Designing a minibinder against an acyl-CoA thioester hydrolase

The target is an acyl-CoA thioester hydrolase from Pseudonocardiaceae, possibly a single domain of it.

Target sequence: MTDRRAIAEMPLRVRYHECDGQGVVFNAHYLAYVDMAAFEVEKALFGSHRDFLATGLDLVVAESNLRYHAPCRFDDELVVSAFLTHLGSTSLIFDHEIRRGALLTTEARVRYVFVDQKTFRPRQPPDEVRDRYLPFLPTPEHA

Starting binder, the first template: MIIIIEEFGVELEEDELEEYEKDDDDNAFYYVEKKGKYFFLKIDKDGKLLSLIVLDEDGNILALR

Co-folded model of the target and the binder:
């Protein structure tokens, strides 16, 4: 039994325009799926993307890595999960899983940096913002 | 150290870069605004550019590598 819990799980159905002529999702769309799940995290923690932005902050991708295990196809029903794996002074890391049922099709690891919404300068989030993420940090495997 | 990003016609010198985070492997994360764009860089302990994000004035991604 894993003790980590996703901050968000976003169901999605693969649409025709996301696929090539054989019905297979173009790789670029997987990052888009991950980005959509990141908005679901803001909804889960802050109520909405707009409410997150009302804090004066934004999140910007600073680094991403995707690993593809199996293709996704037109009309597949997927779930995109977001797990918090790191919370630093100005950034955080989400691990994302894209699953078709029990099959892990794609993994992503994305570092986001907190920035001032207007200047995009990196900024340490205030405690009230940081505290929303803390319950989702994984428990150390053994202390 | 000078980082040249020819796609955007910029040269970034070490003294222009604002370090905002360092990870457990001593990779440093830098920010700089130049020529109306925002650059987010990951650089290893040896000075090698590991990743780059470039944003336009509105925060849209122009490059991701």
């Amino acid at each position: 039994m894993t003790d980590r819990r996703a901050i968000a799980e976003m169901p999605l159905r693969v649409r025709y325009h996301e696929c090539d002529g054989q019905g297979v999702v173009f790789n670029a769309h997987y990052l888009a799926y991950v980005d959509m799940a990141a908005f679901e995290v803001e909804k889960a923690l802050f109520g909405s993307h707009r409410d997150f932005l009302a804090t004066g902050l934004d999140l910007v991708v600073a680094e991403s890595n995707l690993r593809y295990h199996a293709p996704c196809r037109f009309d597949d029903e997927l779930v995109v999960s977001a797990f918090l794996t790191h919370l630093g002074s100005t950034s955080l890391i989400f691990d994302h899983e894209i699953r078709r049922g029990a099959l892990l099709t794609t993994e992503a690891r994305v570092r986001y940096v907190f920035v001032d919404q207007k200047t995009f300068r990196p900024r340490q989030p205030p405690d009230e913002v940081r505290d929303r993420y803390l319950p989702f940090l994984p428990t150390p495997e053994h202390a | 150290m000078i980082i040249i990003i020819e796609e955007f016609g910029v040269e970034l010198e070490e003294d222009e870069l604002e370090e905002y985070e360092k990870d457990d492997d001593d990779n440093a994360f830098y920010y700089v605004e130049k020529k109306g764009k925002y650059f987010f860089l990951k650089i290893d302990k040896d000075g090698k550019l590991l990743s780059l994000i470039v944003l336009d004035e509105d925060g849209n991604i122009l490059a991701l590598r």

All structures and binding changes here are computed predictions, not laboratory measurements.

What does Y20P do to the binder, whose Tyr20 makes a backbone hydrogen bond to target Thr90 and lies against Val113 and Pro122?

Prediction: Binding is reduced, and the variant cannot be placed reliably. Proline lacks both an aromatic ring and a backbone NH, and probably disrupts this strand.

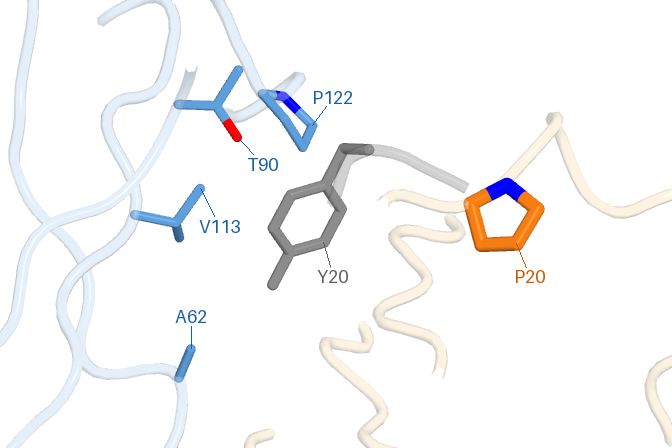
Y20P, overlaid on the earlier pose near target Thr90, Val113 and Pro122, with the old side chain gray, the new one orange and target residues blue. Here and below, any dashes link polar atoms that lie close in one sampled model; the text counts only contacts that most of the models share.

What about Y31W/L64Q? Binder Tyr31 lies along the target's Phe120–Pro122 loop and hydrogen-bonds to the Thr119 backbone, while Leu64 grazes target Leu31 and Ser64.

Prediction: The modelled interface improves, and this becomes the template. Trp31 keeps the loop contacts and bonds to the target's Phe120 backbone instead, while Gln64 stays peripheral. The larger ring may cover the loop better, though neither mutation is tried alone.

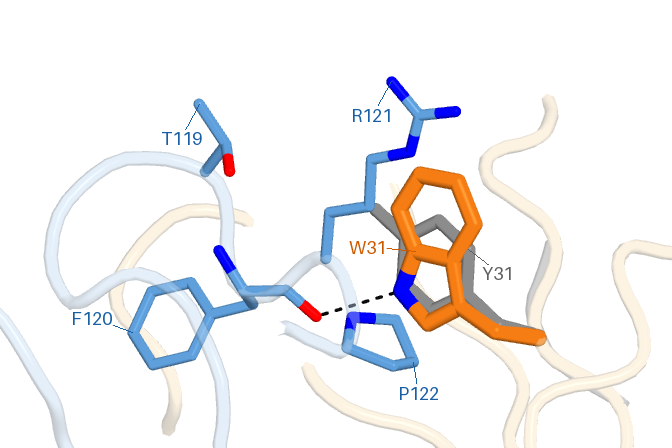
Y31W beside target Thr119, Phe120, Arg121 and Pro122.

How does Y38H fare, where binder Tyr38 rests against target Thr119 and Phe120?

Prediction: It brings a predicted gain and is carried forward. His38 retains the contact with target Phe120. A smaller polar ring may suit this loop edge, but the contacts offer no clear explanation.

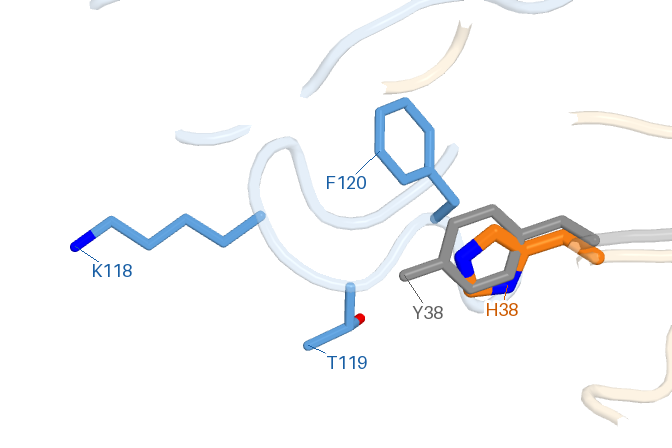
Y38H near target Lys118, Thr119 and Phe120.

What follows from G9N/Y20F? Binder Gly9 has no lasting contact, while Tyr20 meets target Thr90, Val113 and Pro122.

Prediction: Predicted binding is essentially unchanged, so the template stays. Phe20 keeps the same contacts, backbone bond included, suggesting that the hydroxyl is dispensable.

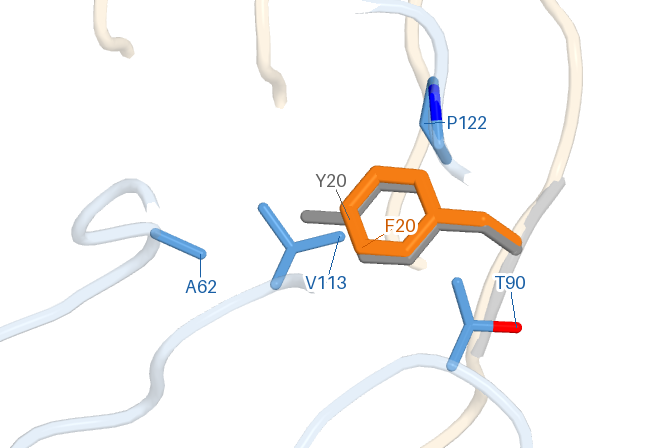
Y20F among target Ala62, Thr90, Val113 and Pro122.

Does E21D/K42Q matter? Binder Glu21 hydrogen-bonds to the target's Ser89–Ser91 stretch, and Lys42 forms a salt bridge with target Glu63.

Prediction: The modelled interface holds steady, and neither mutation is kept. Asp21 bonds to target Ser91 and pairs with Arg111, while Gln42 hydrogen-bonds to Glu63. These exchanges may offset each other.

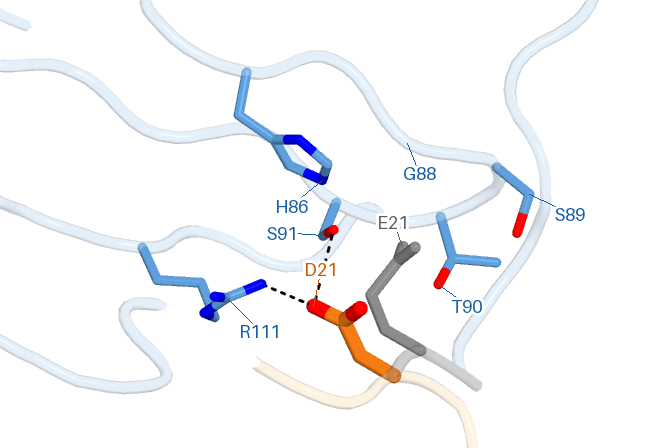
E21D near target Ser89, Thr90, Ser91 and Arg111.

What happens with F29K, given that binder Phe29 leans on target Glu63 and Arg111?

Prediction: There is a large predicted loss, with no dependable binding arrangement. Lysine removes a flat packing surface, and its positive charge may be repelled by target Arg111.

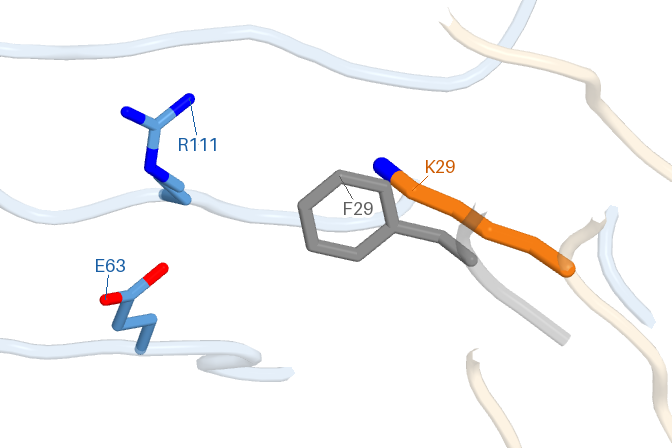
F29K beside target Glu63 and Arg111.

And E21D/S51Y? Binder Glu21 bonds to target Ser89–Ser91, while Ser51 only brushes target Ala62 and Glu63.

Prediction: Predicted binding is improved, and both mutations enter the template. Asp21 again engages target Ser91 and Arg111, while Tyr51 covers Ala62 and Glu63 and hydrogen-bonds to Ser64. Either the salt bridge or the added surface could contribute.

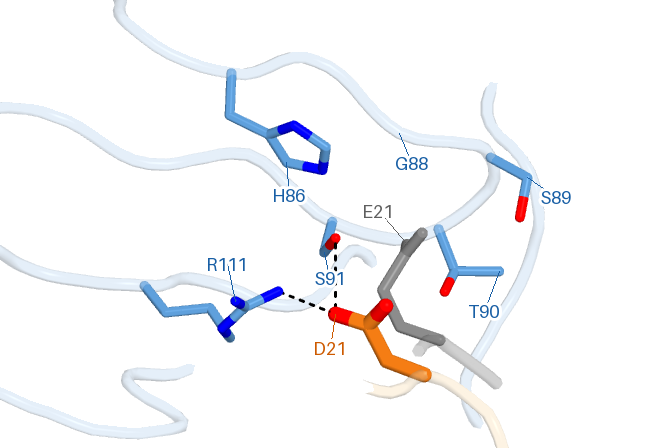
E21D with target Thr90, Ser91 and Arg111.

What comes of F29I/I53L, with binder Phe29 against target Ala62 and Arg111, and Ile53 against Val61?

Prediction: The modelled interface deteriorates sharply, leaving the binder's placement uncertain. Both residues remain hydrophobic, so shape probably matters. Losing the Phe29 ring would fit the F29K result, but Leu53 may share the blame.

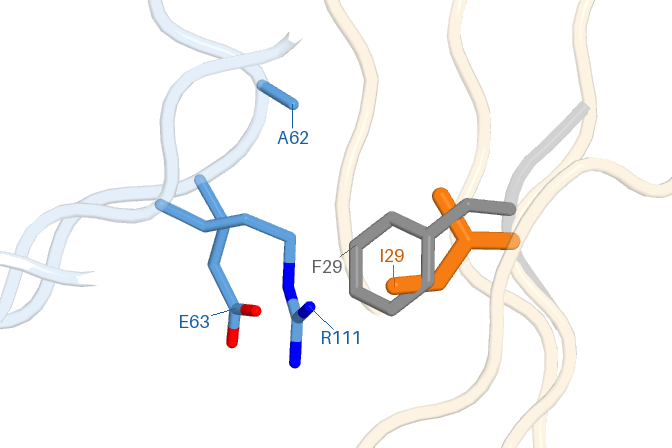
F29I near target Ala62, Glu63 and Arg111.

How does Q64H behave, where binder Gln64 skims target Leu31, Val61 and Ser64?

Prediction: Predicted binding stays level, and the template keeps Gln64. Histidine makes similarly faint contacts, consistent with a tolerant position at the rim.

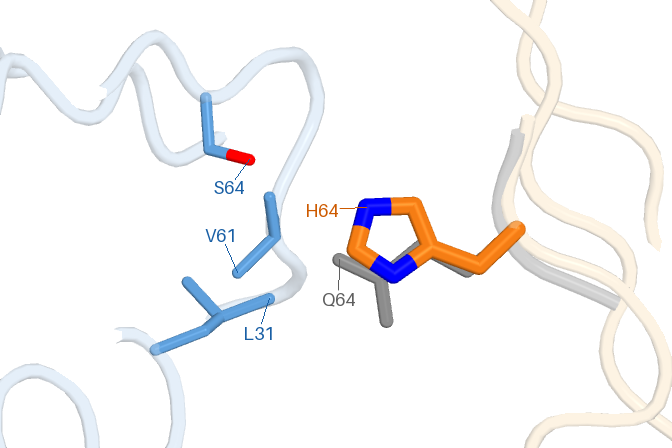
Q64H near target Leu31, Val61 and Ser64.

What is the effect of F40T/Y51R? Binder Phe40 sits against target Val60, Val113, Val115 and Phe120, and Tyr51 spans target Ala62–Ser64.

Prediction: Modelled binding is greatly reduced. Thr40 loses steady contact, and Arg51 touches only target Glu63. Uncovering the hydrophobic patch is a likely cause, although the two effects are not separated.

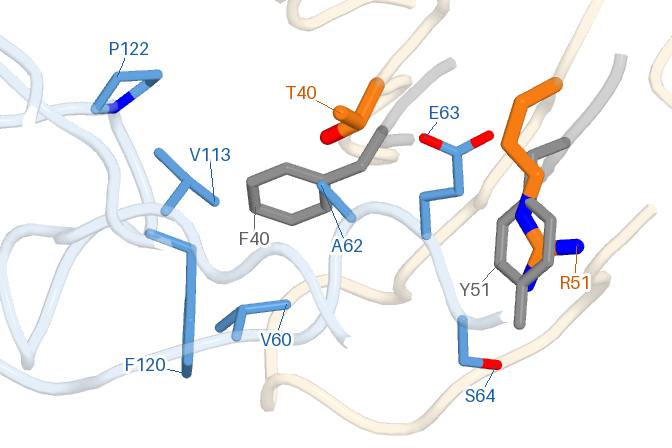
F40T/Y51R with target Val60, Ala62, Glu63, Ser64, Val113, Phe120 and Pro122.

What does Y51G do, removing the binder side chain that covers target Ala62 and Glu63 and bonds to Ser64?

Prediction: The modelled interface is about as good, and Tyr51 stays. Glycine makes no lasting contact, so the tyrosine appears dispensable. This points toward Asp21 in the earlier gain and Thr40 in the preceding loss, without proving either.

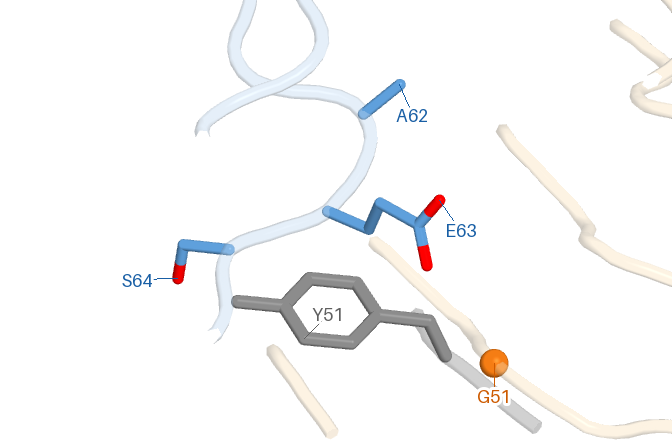
Y51G beside target Ala62, Glu63 and Ser64.

What about D58E, in a binder loop where Asp58 just reaches target Phe120?

Prediction: There is no appreciable predicted change, and the mutation is dropped. Glutamate keeps the charge and the marginal contact, probably explaining the tolerance.

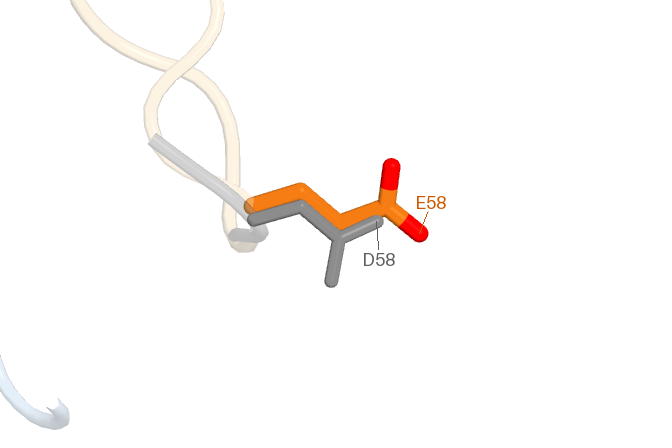
D58E, with no target residue near enough to draw.

How does Y20T/H38F turn out? Binder Tyr20 meets target Thr90, Val113 and Pro122, and His38 touches target Phe120.

Prediction: A large predicted loss follows, with no trustworthy pose. Threonine may be too small to replace the ring at 20, while Phe38 gives up histidine's polar groups. Either could be responsible.

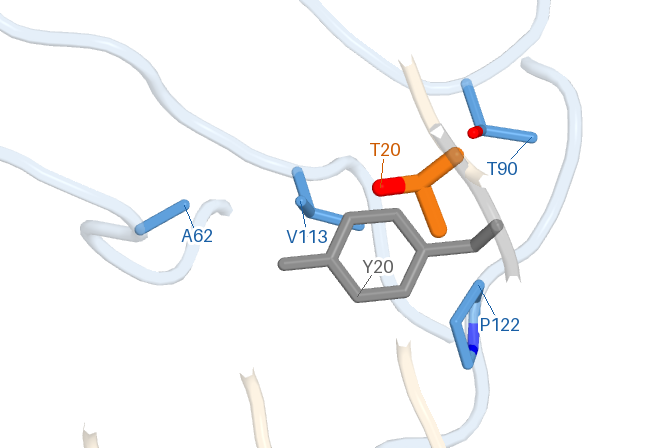
Y20T among target Ala62, Thr90, Val113 and Pro122.

Does L50K make a difference, at a binder strand position without persistent target contact?

Prediction: Modelled binding is unchanged, as is the template. Lys50 also stays clear of the target, so its charge probably matters little.

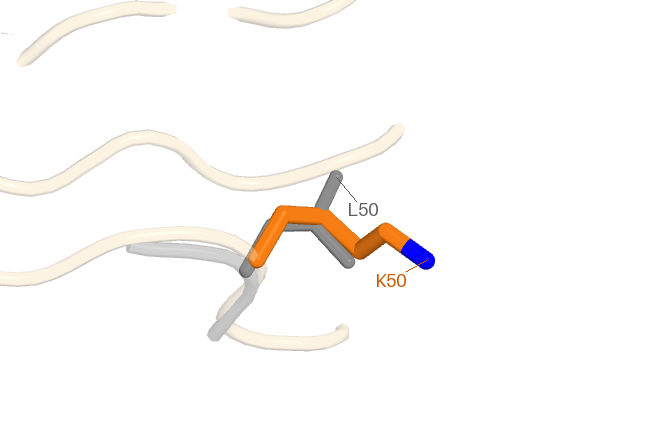
L50K, with no target residue within drawing range.

What results from D23E/W31A? Binder Asp23 grazes target Arg111, while Trp31 lines the target's Phe120–Pro122 loop and bonds to its backbone.

Prediction: The modelled interface deteriorates. Ala31 reaches only target Pro122, and Glu23 gains a salt bridge to Arg111 but approaches the like-charged Glu63. Lost loop coverage and repulsion may both contribute.

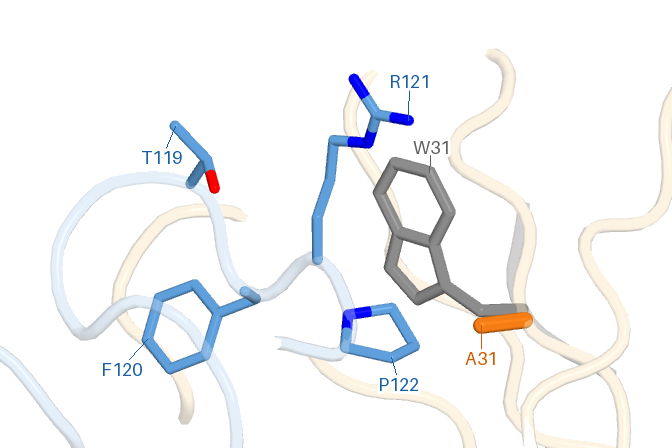
W31A beside target Thr119, Phe120, Arg121 and Pro122.

And Y20W/L55M, where binder Tyr20 engages target Thr90, Val113 and Pro122, and Leu55 touches Val60 and Phe120?

Prediction: Predicted binding is reduced. Trp20 adds contacts with target Ala62, Ser91 and Arg111, but Met55 loses Phe120, and binder Phe29, Tyr51 and Ile53 lose contacts along the target's Val61–Ser64 strand. The bulkier ring may displace its neighbours, though Met55 could also be at fault.

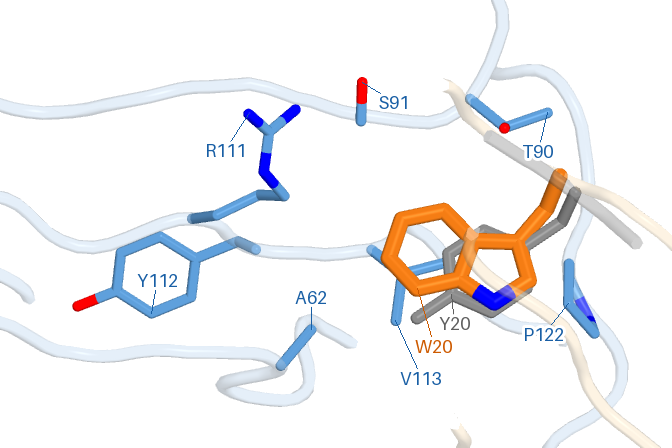
Y20W with target Ala62, Thr90, Ser91, Arg111, Val113 and Pro122.

What does I53T change, where binder Ile53 rests on target Val61?

Prediction: The modelled interface improves, making this the template. Thr53 hydrogen-bonds to the target's Val61 backbone, and binder Gln64 settles against that valine. Threonine keeps a strand-friendly branched shape while probably satisfying an exposed backbone group.

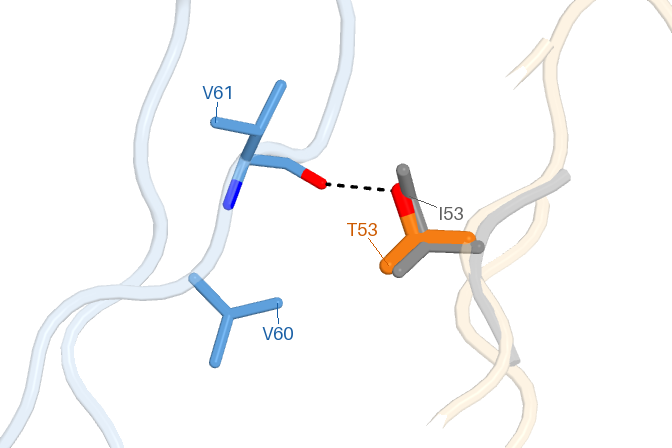
I53T beside target Val60 and Val61.

How does D21E/H38Y fare? Binder Asp21 engages target Ser91 and Arg111, while His38 touches Phe120 and now bonds to the Thr119 backbone.

Prediction: Restoring these starting residues gives a predicted loss. Glu21 keeps both partners and adds a bond to target Thr90, whereas Tyr38 contacts the loop without the backbone bond. That fits the earlier benefit of histidine, although Glu21 may also contribute.

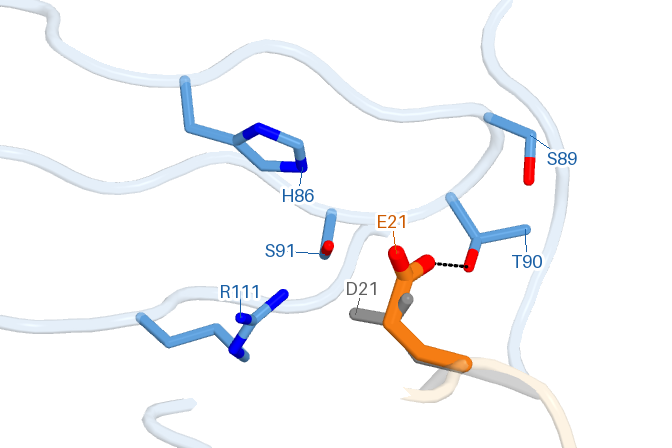
D21E near target Thr90, Ser91 and Arg111.

What happens with Y20M, replacing the binder tyrosine that bonds through its backbone to target Thr90 and lies against Val113 and Pro122?

Prediction: Modelled binding is sharply reduced. Met20 still touches target Val113 and Pro122, but the backbone bond disappears, as does binder Trp31's packing against Phe120. A rigid, phenyl-sized ring probably holds this region in place better than a flexible chain.

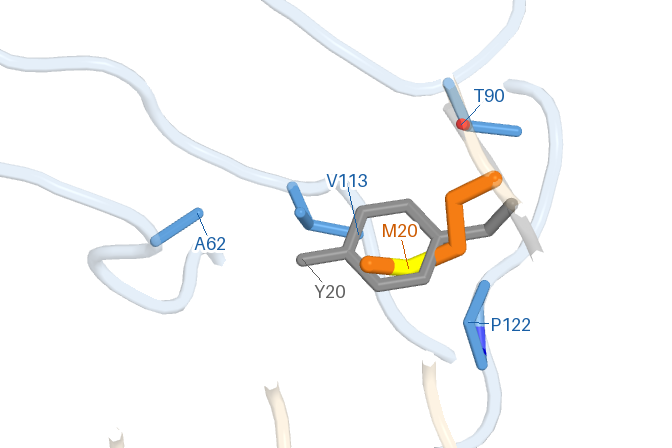
Y20M among target Ala62, Thr90, Val113 and Pro122.

The best design overall carries E21D/Y31W/Y38H/S51Y/I53T/L64Q. Its interface is confidently modelled, and its predicted binding is greatly improved over the start.

Final binder: MIIIIEEFGVELEEDELEEYDKDDDDNAFYWVEKKGKHFFLKIDKDGKLLYLTVLDEDGNILAQR

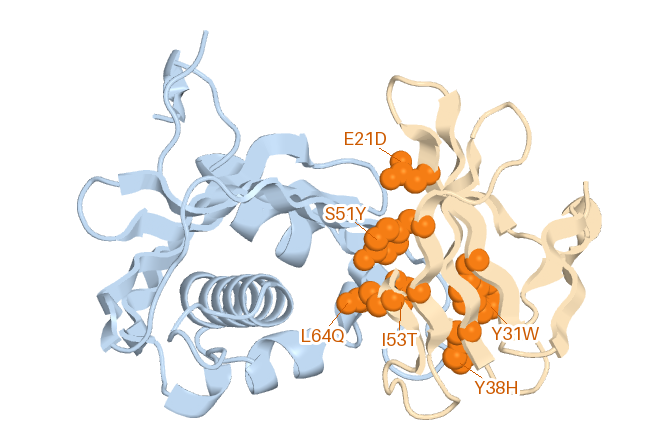
The final complex, with the target pale blue, the binder pale orange and side chains that differ from the start as orange spheres.

What does this target want from a binder?

The predictions favor aromatic side chains on the binder's strands: tyrosine or phenylalanine at 20 against target Val113 and Pro122, Phe29 against Ala62 and Arg111, Trp31 along the Phe120–Pro122 loop, and Phe40, flanked by Leu55, over the hydrophobic patch around Val60. The evidence is most direct at 20 and 29, since 31 and 40 change only in pairs.

Around these, they favor short polar residues: His38 and Thr53 bonding to the target backbone and, less certainly, Asp21 engaging target Ser91 and Arg111. Binder Glu18 and Lys42 supply salt bridges to target Arg121 and Glu63, though neither is shown to be essential. Binder positions 9, 50, 51, 58 and 64 appear more tolerant.

The mutations to avoid are proline or methionine at 20 and lysine at 29. Paired trials also caution against threonine or tryptophan at 20, isoleucine at 29, and small side chains at 31 or 40.